The starting design is a nanobody modeled against a nuclear transport factor 2 family protein from Kineosporia, whose sequence here may cover only one domain.

Target: MMSSVLEDLVQASTVSPVAMREVLARYLADEIEVRHQPADPTDGVYPAKTLLEALAQREELFTTLMPDYAETSRVSGDGDEITVELNLTGTLPDGTAIDVRGTDVVLVREGRIVRLTGSFDAEQMRPLVQALQG

Starting nanobody: DVQLVESGGGSVQAGGSLRLSCAASGRTSNIFALAWFRQAPGKEREFVVAISFLSFMTSYADSVKGRFTISVDNAKDTVYLQMNSLKPEDTAVYYCAADLDGTASVDELEYWGLGTQVTVSS

Numbering is sequential along each chain rather than by an antibody convention. The binder's CDR1 lies against the target helix carrying R126, V129 and Q133. CDR2 reaches from the target's P38–T42 loop to a helical patch around R58, L61 and F62, and CDR3 rests on the same loop. All structures and binding effects described here are computed, and none has been checked by experiment. The starting design is the initial baseline, and each mutant is built on and compared with the best design so far.

The first mutant swaps S to L at position 29, A to N at 50 and M to Y at 57. Binder S29 grazes target Q130, A50 rests on P41, and M57 lies against T42, Y46 and L51. The mutant is far less likely to bind, by the model. It has no reliable pose; the larger side chains may crowd the interface, but no single swap can be blamed.

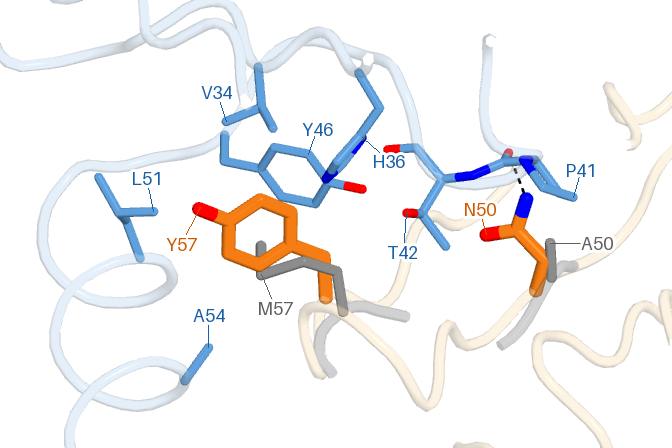
The swaps M to Y at 57 and A to N at 50 near target P41, Y46 and L51, with old side chains gray, new ones orange and target residues blue. Each close-up shows one of several predicted models, with close polar atoms joined by dashes; the text goes by what most predictions agree on, which may be fewer bonds.

The next mutant combines A to L at position 50, D to P at 101 and A to G at 104. Binder A50 contacts target P41, while D101 brushes A122 and R126, and A104 skims A39–P41. It scores far below the baseline. L50 still meets P41, but P101 has no consistent contact, the pose shifts, and binder N30 loses target R126 and Q130. Extra bulk or altered CDR3 geometry could be responsible.

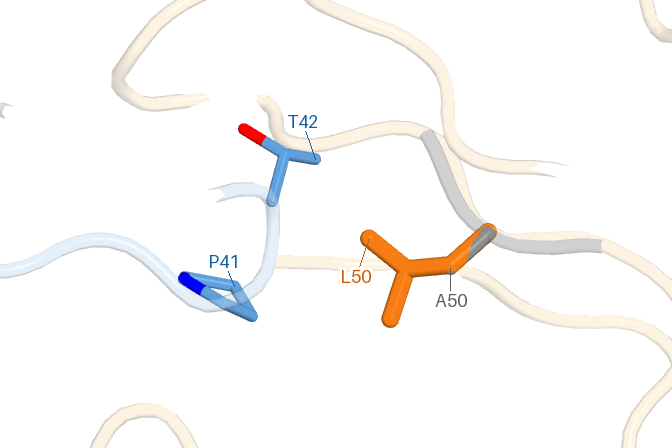
A to L at 50 beside target P41 and T42, with the old binder superimposed on the new pose.

Another swaps N to L at position 30, S to P at 52 and F to L at 56. Binder N30 and S52 hydrogen-bond to target R126 and D40, respectively, and F56 nestles against R58, L61, F62 and L132. Binding is predicted to be much worse. No dependable pose emerges, plausibly because neither L30 nor P52 can make those side-chain hydrogen bonds.

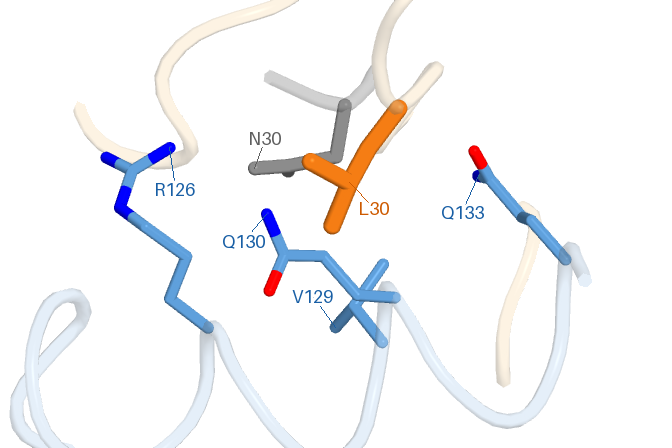
N to L at 30, with target R126, V129, Q130 and Q133.

A single swap, S to G at position 105, alters a CDR3 residue that only skims target A39–P41. It is predicted to be beneficial and joins the baseline. G105 stays just as peripheral, and binder N30 packs less against target Q130, so contacts do not explain the gain. Glycine may let CDR3 adopt a more comfortable backbone shape.

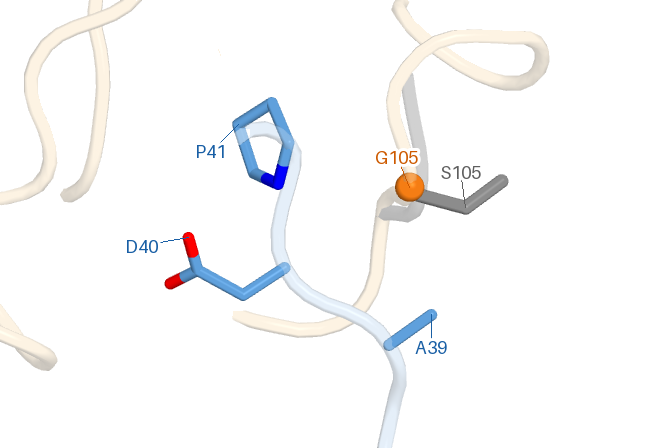
S to G at 105 next to target A39, D40 and P41.

S to T at position 52 adds a methyl group to a residue that hydrogen-bonds to target D40 and rests on T42. The swap is expected to reduce affinity sharply. T52 keeps both contacts, yet binder N30 loses its hydrogen bonds to target R126 and Q130. The branch may nudge the nanobody enough to disturb CDR1.

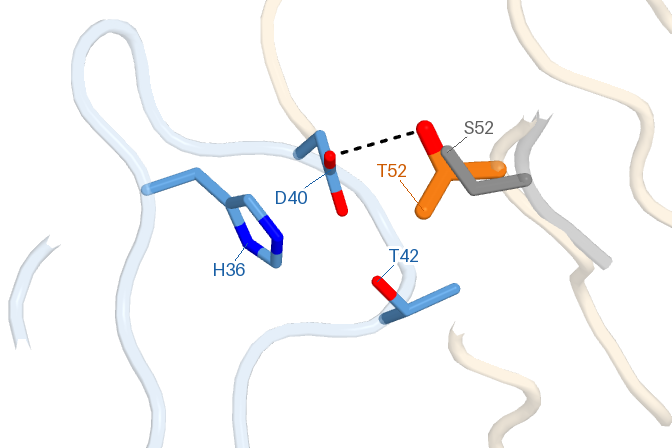
S to T at 52, with target H36, D40 and T42.

N to D at position 30 is then paired with L to K at 54. Binder N30 hydrogen-bonds to target R126 and Q130, and L54 leans on M125. The mutant scores above the baseline and replaces it. D30 forms a salt bridge with R126 while retaining the bond to Q130. K54 turns to the target loop, hydrogen-bonding to the backbone of P38 and A39 and lying against D40. Each charge appears to suit its surroundings, though their contributions cannot be separated.

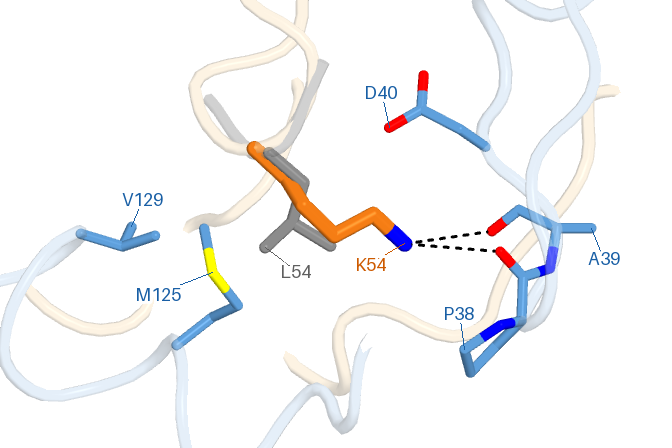
L to K at 54, with target P38, A39, D40 and M125.

F to R at position 56 replaces the ring lying against target R58, L61, F62 and L132. The swap is predicted to be neutral, and the baseline stands. R56 makes only glancing contact with the patch, while binder D30 gains a backbone hydrogen bond to target R126. An aromatic ring therefore seems dispensable here.

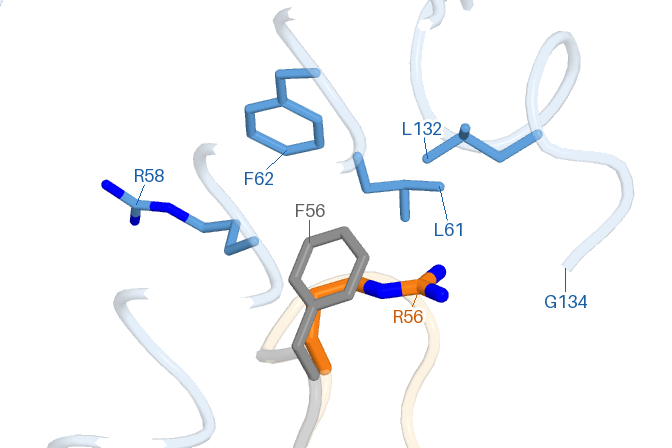
F to R at 56, facing target R58, L61, F62 and L132.

The following mutant swaps D to S at position 30, which pairs with target R126 and Q130, and A to P at 104, which skims A39–P41. It is predicted to bind worse. S30 offers R126 a hydrogen bond in place of the salt bridge, and P104 settles on target P38 while binder K54 loses its hold on that loop. Either loss could account for the decline.

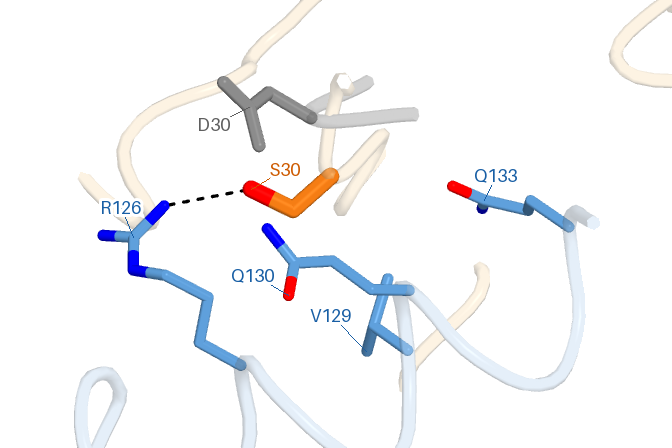
D to S at 30, with target R126 and Q130.

M to V at position 57 shortens a side chain that spans target T42, Y46 and L51. The mutant scores far below the baseline. V57 reaches only Y46, suggesting that this largely nonpolar surface needs methionine's length and flexibility.

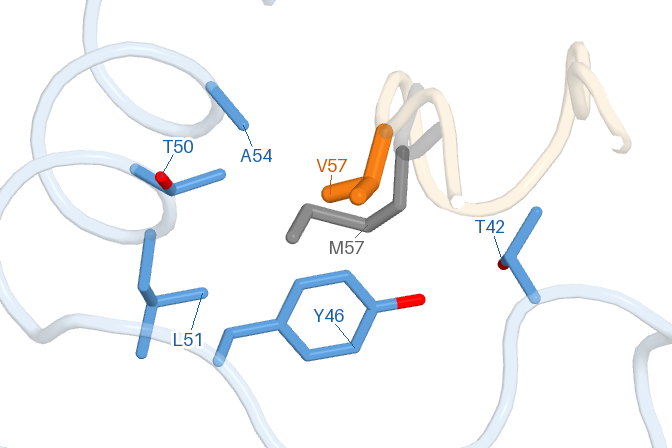
M to V at 57, among target T42, Y46, L51 and A54.

D to G at position 101 removes a side chain that only brushes target A122 and R126. The swap is predicted to be strongly deleterious. G101 no longer approaches R126, binder L100 loses its backbone hydrogen bond to that arginine, and S55 and M57 lose contacts with target T42. The aspartate may hold CDR3 in shape or attract R126 from a distance.

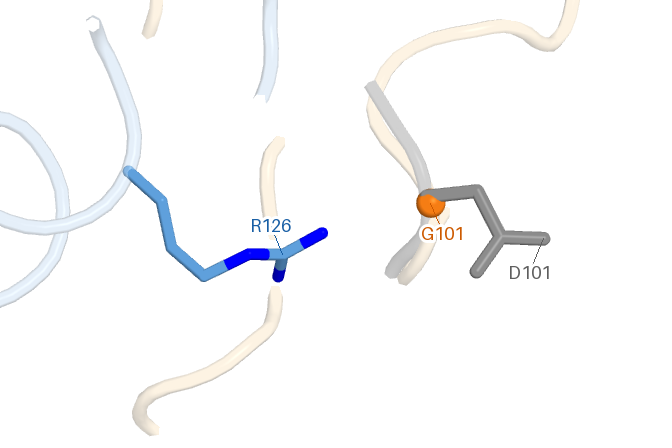
D to G at 101, with target R126.

The next mutant swaps L to Y at position 34, F to L at 56 and T to I at 58. Binder L34 has no consistent target contact, F56 lies on the helical patch, and T58 grazes target T42 and Y46. It is more likely to bind, by the model, and becomes the baseline. L56 still covers target R58, L61 and F62, while Y34 and I58 add no direct contact. Binder F53 now meets target V129 and framework N74 hydrogen-bonds to the L132 backbone, although M57 loses T42 and L51. A small resettling of CDR2 may explain the gain, which cannot be assigned to one swap.

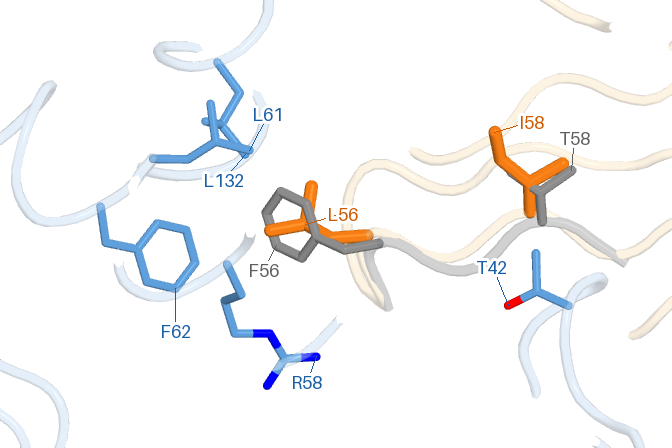
F to L at 56 and T to I at 58, with target T42, R58, L61 and F62.

S to W at position 55 is combined with I to V at 58. Binder S55 hydrogen-bonds to target T42, and I58 lightly touches T42 and Y46. The pair is expected to reduce affinity. V58 remains peripheral, while W55 lies against target H36, D40 and F120 and hydrogen-bonds to D40. Binder K54 trades its bonds to the P38 and A39 backbone for a salt bridge with D40, so the large ring may add contacts at the expense of a better arrangement.

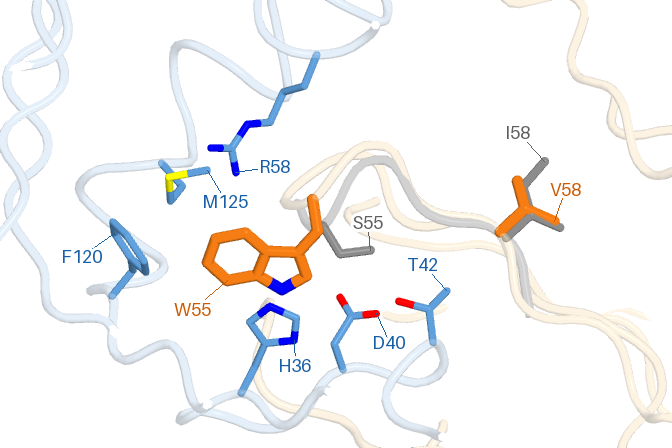
S to W at 55 and I to V at 58, with target H36, D40, T42 and F120.

F to L at position 32 changes the ring that sits on target A122, R126 and V129. The mutant is predicted to bind worse. L32 no longer reaches A122, and binder D30 loses its salt bridge to R126. The broad ring probably both covers the helix and helps position that arginine.

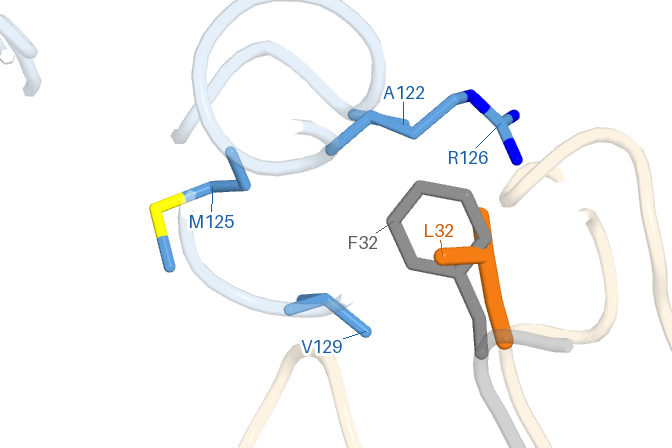
F to L at 32, against target A122, M125, R126 and V129.

A to V at position 104 and G to M at 105 enlarge residues that skim target A39–P41. The mutant scores below the baseline. V104 remains marginal and M105 gains contact with A39, so the loss is not evident from their contacts. Giving up glycine's flexibility is one possible cause.

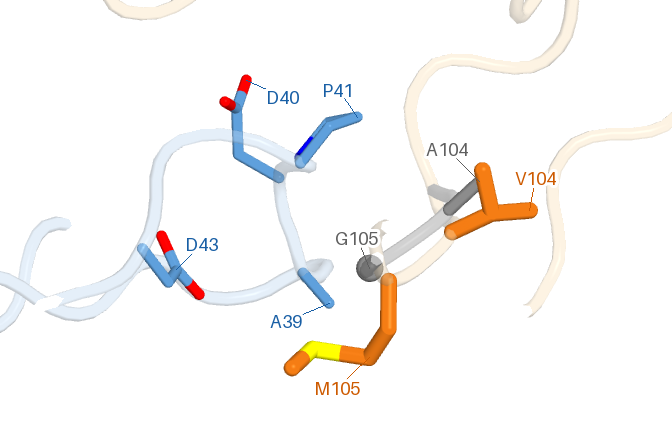
A to V at 104 and G to M at 105, beside target A39, D40 and P41.

A to L at position 50, this time alone, enlarges a residue resting on target P41. Binding is predicted to be far worse. L50 keeps that contact, but binder A33 loses it, and S29 loses a backbone hydrogen bond to target Q133. Leucine apparently props the nanobody away from a close fit around the proline.

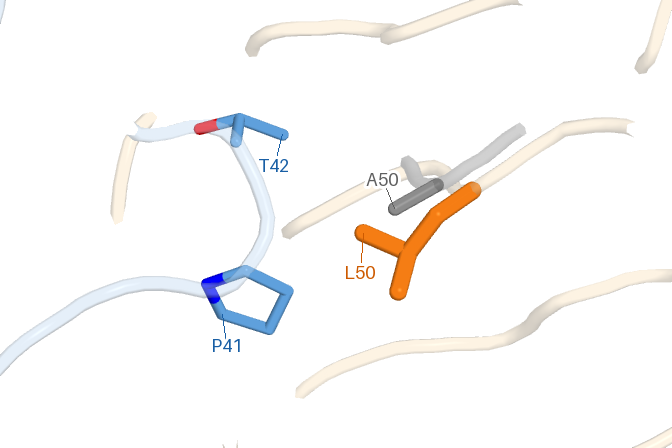
A to L at 50, with target P41 and T42.

The best design overall carries N to D at 30, L to Y at 34, L to K at 54, F to L at 56, T to I at 58 and S to G at 105. It is predicted to bind far better than the start, with a confidently modeled interface.

Final nanobody: DVQLVESGGGSVQAGGSLRLSCAASGRTSDIFAYAWFRQAPGKEREFVVAISFKSLMISYADSVKGRFTISVDNAKDTVYLQMNSLKPEDTAVYYCAADLDGTAGVDELEYWGLGTQVTVSS

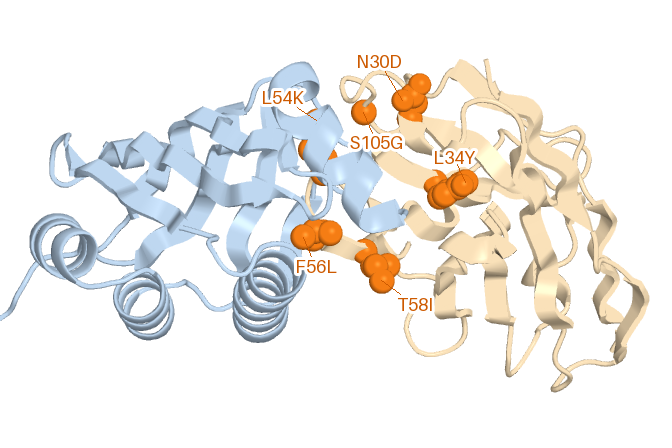
The final complex, with the target pale blue, the binder pale orange and side chains that differ from the start as orange spheres.

The predictions favor a binder that holds both the target's R126 helix and its P38–T42 loop. On the helix, they favor an acidic residue at binder position 30 and an aromatic ring at 32, with D101 retained nearby. At the loop, they favor a small residue at binder position 50, unbranched serines at 52 and 55, a lysine at 54 that reaches the target backbone, and glycine at 105. Binder position 57 appears to need a long, flexible, nonpolar side chain against target Y46, whereas 56 is tolerant, accepting phenylalanine, leucine or arginine in the model. The swaps to avoid are those that add bulk against the target loop, shorten binder M57, strip the side chain from D101 or weaken the pairing with target R126.